# Substitutions in a nanobody against a PRC-barrel protein

The target is a PRC-barrel domain containing protein from Pseudomonadota.

Target sequence: MSQEIDHREIWDTAIASDLVGKILLVGASYFSADGTFIEQEQFYGRVLSASTDEGIVLELEGSRLGEEFTLPPDTRSIYRAAAGEYKLRSTGEVVVDPDFTATYNVQKHAG

Starting nanobody, numbered sequentially along the chain: QVQLVESGGGLVQAGGSLRLSCAASGFTSGILMMGWYRQAPGKQRELVAAIWFNSFLNYADFVEGRFTISRGNAKNTVYLQMNSLSVEDTAVYYCATLAITRGRKATRYWGQGTQVTVSS

Structure prediction before any mutation:
């Protein structure tokens, strides 16, 4: 018998509904095809919408005001943020008391 | 210029398989998602499968484990392996990307579509 590992819902509707209108702080770490770290991108914004069909749509703030970004429809990467100040190493910005955080590892393919 | 080229459609018997491919070119900024949508006569276009920038895979419920999306070795190439096809899968299949472009907004781009016809 294989041992099953408990998994959180890929799409947790309670988290998804609570995301809308909230501030989400995102960290994305980029790696080359051989696993070598390239860079980390950090940004934040207000969640405009969250659905399985469209993903999690952000309206970015701060240094990226006017931009949008869309995250995959996977709430397992989303955590409620601990209170405090979050300094974004990539921009130097300080984000105070975001509602949620999400982190992603991204493997770039060689050009 | 941005271009999406689909191939692999055709006529297949129910229970059969097809493999669709899509190559995207002309994108200078990051592609957030590549995927497949379909549109049957009289129906709205609907998501079939997508692969996101972090390799997360997203399948519509009606896929029911029958289709698999994957990346190809060539840059910005994805495949859709479709198994156990039924007549209800008959549709035009479109490759799509979601990418950040003009105005720094995420924009969806579409291919011309490839017809898949499943005969009983």
């Amino acid at each position: 018998m294989s041992q099953e590992i408990d998994h959180r819902e890929i799409w947790d509707t309670a988290i998804a509904s609570d995301l809308v209108g909230k501030i989400l702080l995102v960290g994305a770490s980029y790696f080359s095809a051989d696993g070598t770290f390239i860079e980390q991108e950090q940004f934040y914004g207000r969640v405009l919408s969250a659905s399985t069909d469209e993903g999690i749509v952000l309206e970015l703030e701060g240094s990226r005001l006017g931009e949008e970004f869309t995250l995959p429809p996977d709430t397992r990467s989303i955590y409620r943020a601990a209170a405090g100040e979050y300094k974004l190493r990539s921009t130097g910005e300080v984000v105070v008391d975001p509602d949620f955080t999400a982190t992603y590892n991204v493997q770039k393919h060689a050009g | 210029q941005v271009q999406l080229v689909e191939s692999g459609g055709g006529l297949v018997q129910a229970g059969g398989s097809l493999r669709l491919s899509c190559a995207a070119s002309g994108f200078t900024s990051g592609i957030l998602m590549m995927g497949w949508y379909r549109q049957a006569p009289g129906k709205q276009r609907e998501l079939v499968a997508a692969i996101w920038f972090n390799s997360f895979l997203n399948y519509a419920d009606f896929v029911e484990g029958r289709f698999t999306i994957s990346r190809g070795n060539a840059k910005n190439t994805v495949y859709l392996q479709m198994n156990s096809l039924s007549v209800e899968d008959t549709a035009v299949y479109y490759c799509a990307t979601l990418a950040i472009t003009r105005g720094r907004k995420a924009t969806r781009y579409w291919g011309q579509g490839t017809q898949v016809t499943v005969s009983s």

All structures and effects on binding described here are computed predictions, not measurements.

1. F56K puts a lysine in CDR2, where the phenylalanine rests against target I10, P72, P73 and D74. The predicted call is far worse binding, so the starting design remains the parent. The lysine cannot be placed with confidence, but a flexible, charged chain is probably a poor substitute for a ring lying against prolines.

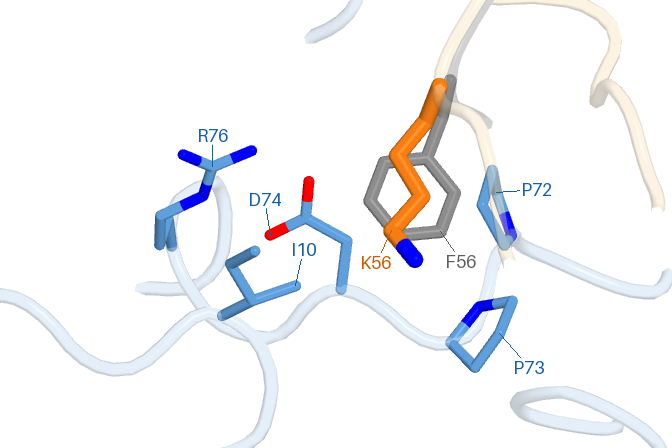
F56K near target I10, P72, P73, D74 and R76, with the old side chain gray, the new one orange and target residues blue. The close-ups each come from a single predicted structure, whose polar contacts are dashed; the description keeps to bonds found in a majority of the models.

2. F53L replaces a CDR2 ring that touches target F69, L71, P72, Y104 and V106. The parent is predicted to be the better binder, and it stays. Leucine reaches only V106, which suggests that it is too small to cover this hydrophobic patch.

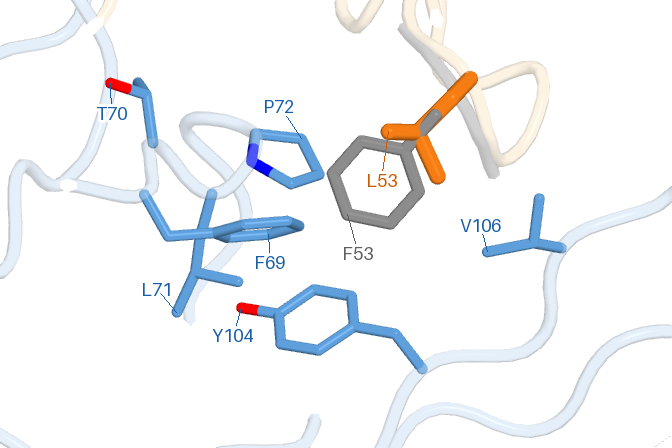
F53L with target F69, L71, P72, Y104 and V106.

3. R104G removes a CDR3 side chain that forms a salt bridge with target E67 but lies near the like-charged target R64; the residue's backbone hydrogen-bonds to that of target E68. With this substitution the nanobody is expected to bind better, and the design becomes the parent. The backbone bond survives and binder K105 gains a hydrogen bond to the target G66 backbone, although binder F53 and I100 lose their packing against target Y104 and F69, respectively. A freer backbone and less repulsion may outweigh the lost salt bridge.

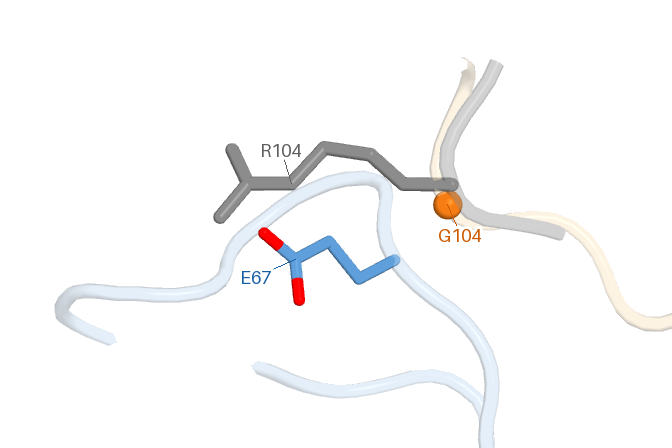
R104G beside target E67.

4. I100L alters a CDR3 residue that only grazes target E68. The modelled hold on the target is neither tighter nor looser, and the parent is kept. Leucine reaches target F69, but that contact brings no evident benefit.

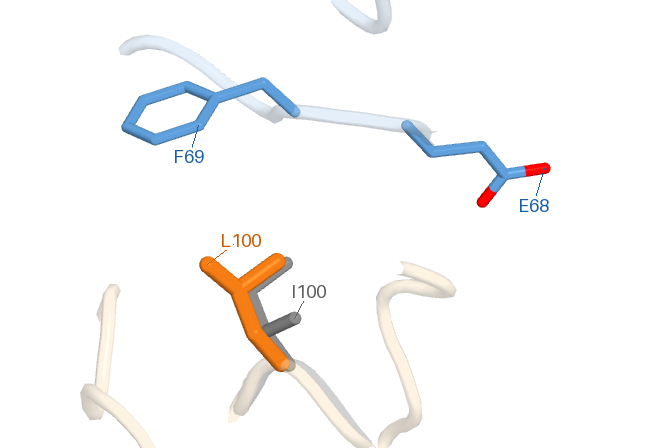
I100L with target E68 and F69.

5. L98I moves the branch point of a CDR3 side chain lying against target T70. After this substitution, the nanobody shows a predicted gain in affinity, and I98 is carried forward. Isoleucine still touches T70, while binder A106 now meets target E68. The stiffer, beta-branched residue may help seat the loop.

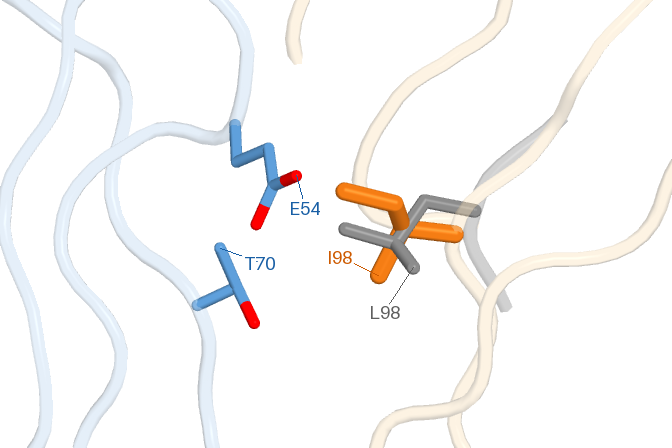
L98I with target E54 and T70.

6. G104P places proline at the CDR3 position whose backbone pairs with target E68. Compared with the parent, this design shows a computed loss of affinity and is set aside. The backbone bond disappears, as does the bond from binder K105 to target G66, though binder I100 gains contact with target F69. Proline restricts the backbone and lacks an amide hydrogen, either of which could disrupt the pairing.

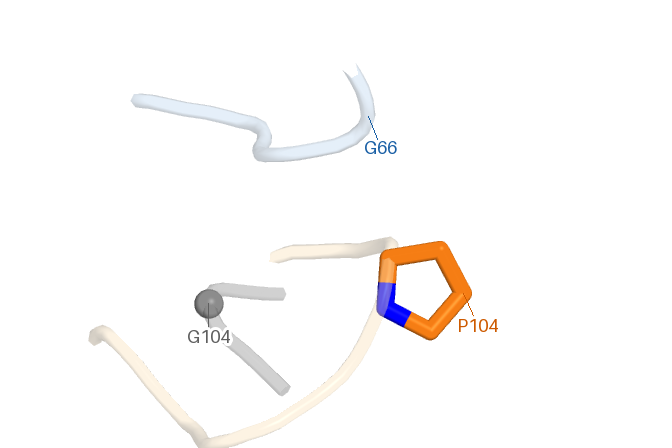
G104P near target G66, with the old binder laid onto the new pose.

7. I98S puts a small polar residue in CDR3 where isoleucine contacts target T70. The call is far weaker predicted binding, so I98 stays. Serine makes no lasting target contact, and binder R71 no longer packs against target H109. New salt bridges, from binder K105 to target E68 and binder R108 to target E54, apparently cannot make up for the missing hydrophobic bulk.

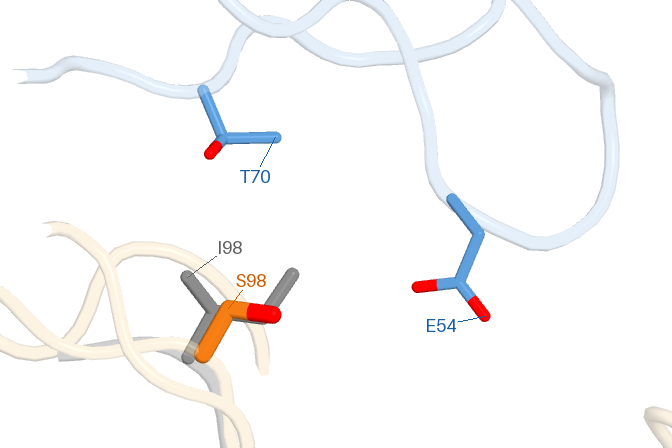
I98S with target E54 and T70.

8. F56Y adds a hydroxyl to the CDR2 ring that sits against target I10, P72, P73 and D74. The parent is expected to remain the better binder and is retained. Tyrosine keeps those contacts and binder I100 reaches target F69, but binder N58 loses its hydrogen bond to the target T52 backbone. The hydroxyl may be costly to bury or may shift the neighboring residues.

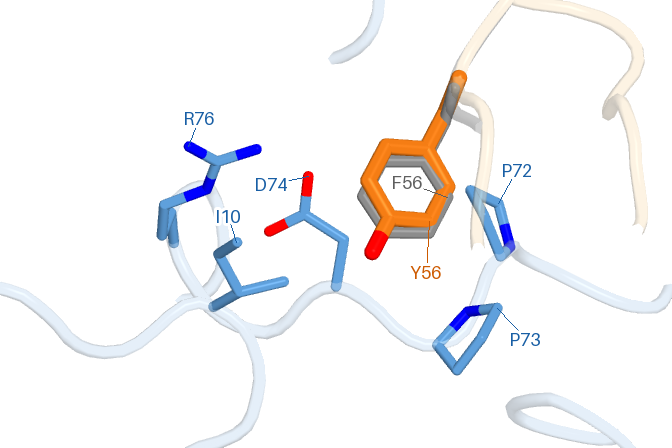
F56Y with target I10, P72, P73, D74 and R76.

9. S55Y enlarges a CDR2 residue that just brushes target H109. If it is made, the nanobody is predicted to bind worse, so serine stays. Tyrosine touches target N105, and binder F53 and N54 gain hydrogen bonds to the target Q107 backbone, but binder A106 loses its backbone bond to target E68. The added CDR2 contacts may come at the expense of CDR3's fit.

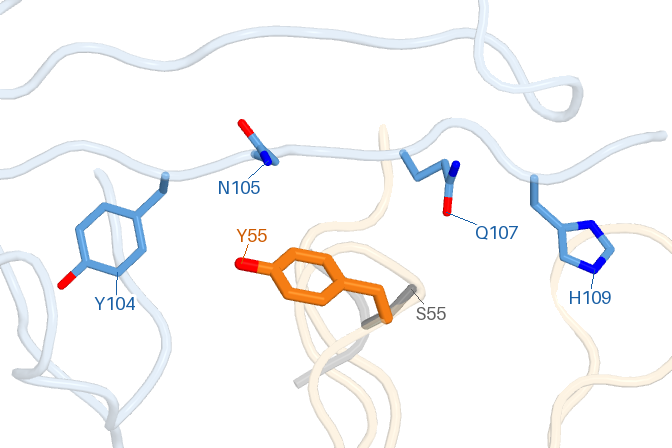
S55Y with target Y104, N105, Q107 and H109.

10. W52E puts an acid in place of the CDR2 tryptophan that spans target G55, T70, L71, P72 and P73. The computed hold on the target is about the same, and the parent is unchanged. Glutamate touches target P72 and D74, despite sharing the latter's charge. The contacts do not explain the tie, and because the nanobody adopts a different pose, it says little about tryptophan's value in the original one.

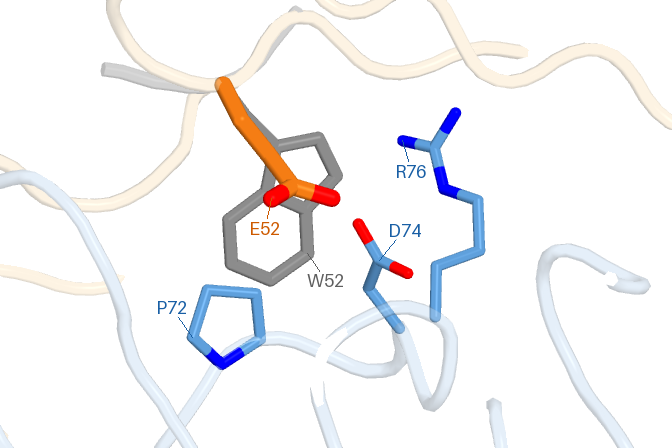
W52E near target P72, D74 and R76, with the old binder laid onto the new pose.

11. R102S removes a charge from a CDR3 position that has no consistent contact with the target. Afterward, predicted affinity is level with that of the parent, which is kept. Serine does not engage the target either, so this side chain probably matters little to the interface.

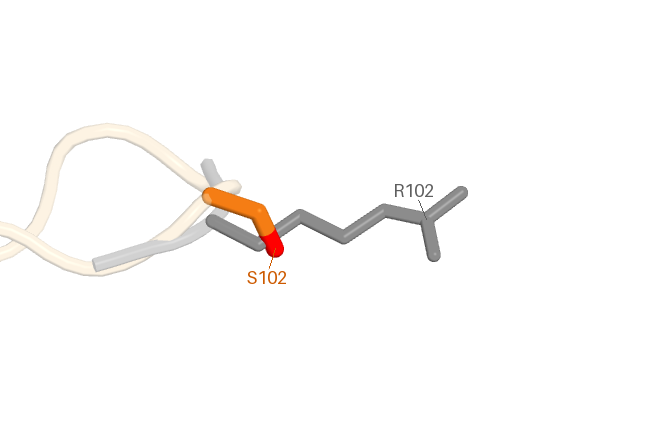
R102S, with no target residue close enough to be drawn.

12. F53M swaps in a flexible chain for the CDR2 ring, which in this parent contacts target F69, L71, P72 and V106. Relative to the parent, the design shows a large predicted loss of affinity and is dropped. Methionine retains only P72 and V106, and the backbone bond from binder A106 to target E68 is lost. As with leucine, hydrophobicity without the ring's broad face seems insufficient.

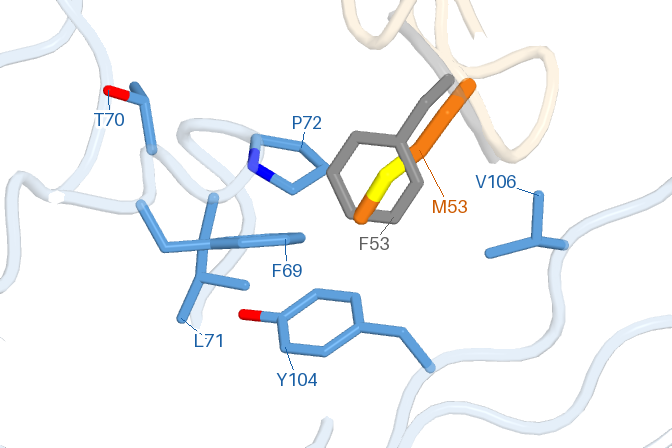
F53M with target F69, L71, P72, Y104 and V106.

13. A106L extends a CDR3 residue that touches target E68 and F69 and bonds to E68 through its backbone. The predicted call is better binding, and this design becomes the parent. Leucine preserves those interactions and also reaches target T70. Binder I100 now rests on target F69, while binder I98 gives up its contact with T70. The larger side chain probably fills space that alanine leaves open along the target strand.

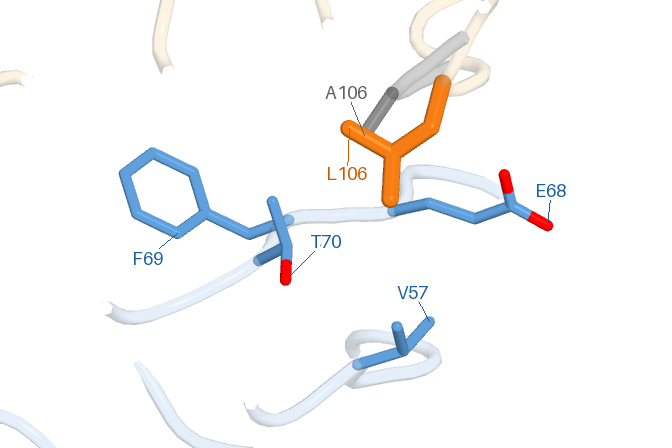
A106L with target V57, E68, F69 and T70.

14. I100L is tried again, now that the CDR3 isoleucine lies against target F69. The design is expected to match the parent as a binder, so I100 is retained. Leucine makes the same contact, suggesting that either branching pattern suits this position.

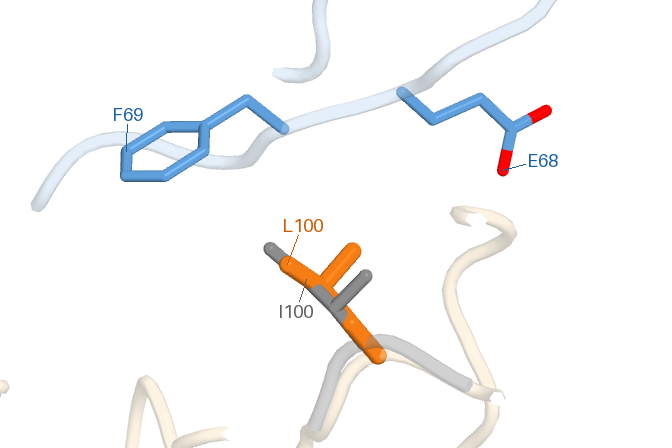
I100L beside target E68 and F69.

15. G104I adds a beta-branched side chain where the CDR3 backbone bonds to target E68. With it, the nanobody is predicted to bind far worse, and glycine stays. The backbone bond persists and binder K105 gains a salt bridge with target E68, so the contacts do not account for the loss. Since glycine also fares better than arginine and proline, the loop may need a conformation that glycine adopts most easily.

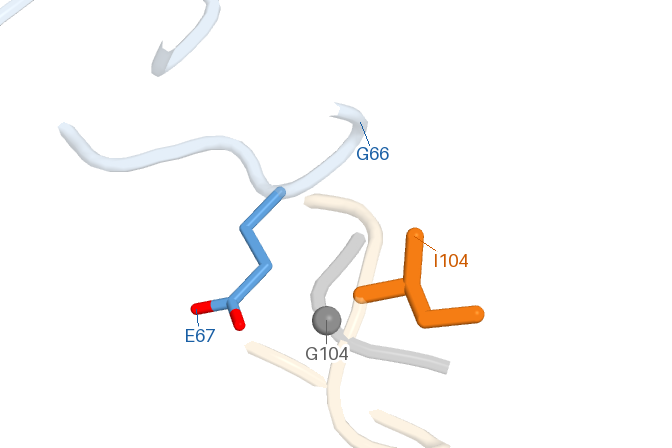
G104I with target G66 and E67.

16. L106Y puts an aromatic ring in CDR3 where leucine lies along target E68, F69 and T70. The modelled hold is far looser, and the parent stands. Tyrosine touches only F69 and loses the backbone bond to E68, while binder Y37 parts from target D53 and binder I100 from target F69. Binder L47, I98 and R108 pick up contacts with target D53, T70 and E54, respectively. The ring is probably too bulky to fit without rearranging the interface.

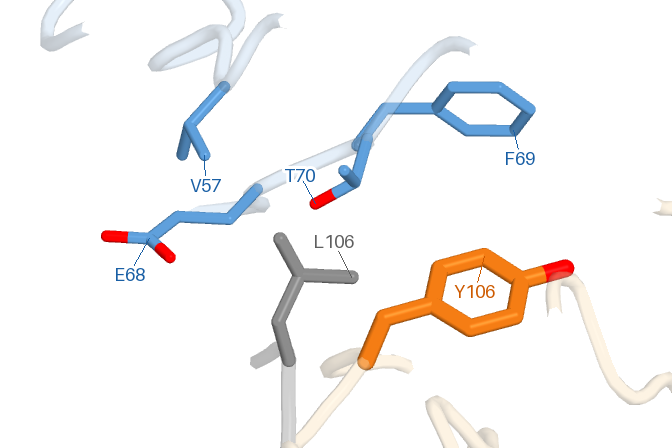
L106Y with target V57, E68, F69 and T70.

The best design overall carries L98I+R104G+A106L. It is predicted to bind far better than the starting nanobody, and its interface is modelled with confidence.

Final sequence: QVQLVESGGGLVQAGGSLRLSCAASGFTSGILMMGWYRQAPGKQRELVAAIWFNSFLNYADFVEGRFTISRGNAKNTVYLQMNSLSVEDTAVYYCATIAITRGGKLTRYWGQGTQVTVSS

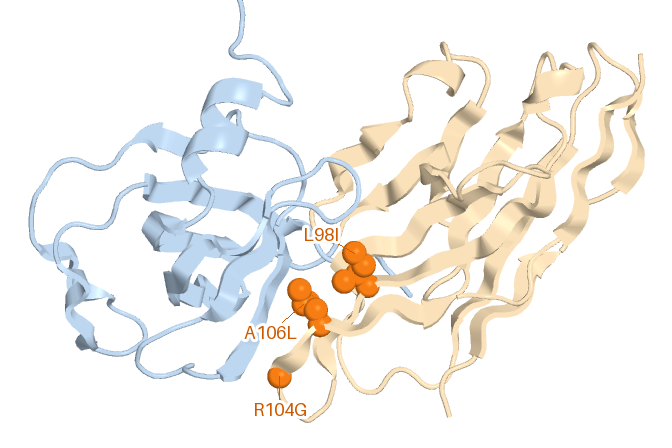
The final complex, with the target pale blue, the binder pale orange and the side chains changed by L98I+R104G+A106L as orange spheres.

Against this target, the predictions favor phenylalanine at binder positions 53 and 56, covering the hydrophobic surface around target F69, L71, P72 and P73. They disfavor leucine or methionine at 53, lysine or tyrosine at 56, and tyrosine at 55. Binder W52 also lies broadly across this surface, although whether it is required is unresolved. Binder Y37 and R108 add polar contacts with the acidic target loop at D53 and E54, but neither is tested by substitution.

In CDR3, the predictions favor backbone hydrogen bonds to target E68, supported by glycine at binder position 104 and medium-sized aliphatic residues nearby: isoleucine at 98, leucine at 106, and either at 100. They argue against serine at 98, proline or isoleucine at 104, and tyrosine at 106. A close fit along this target strand appears to matter more than additional salt bridges.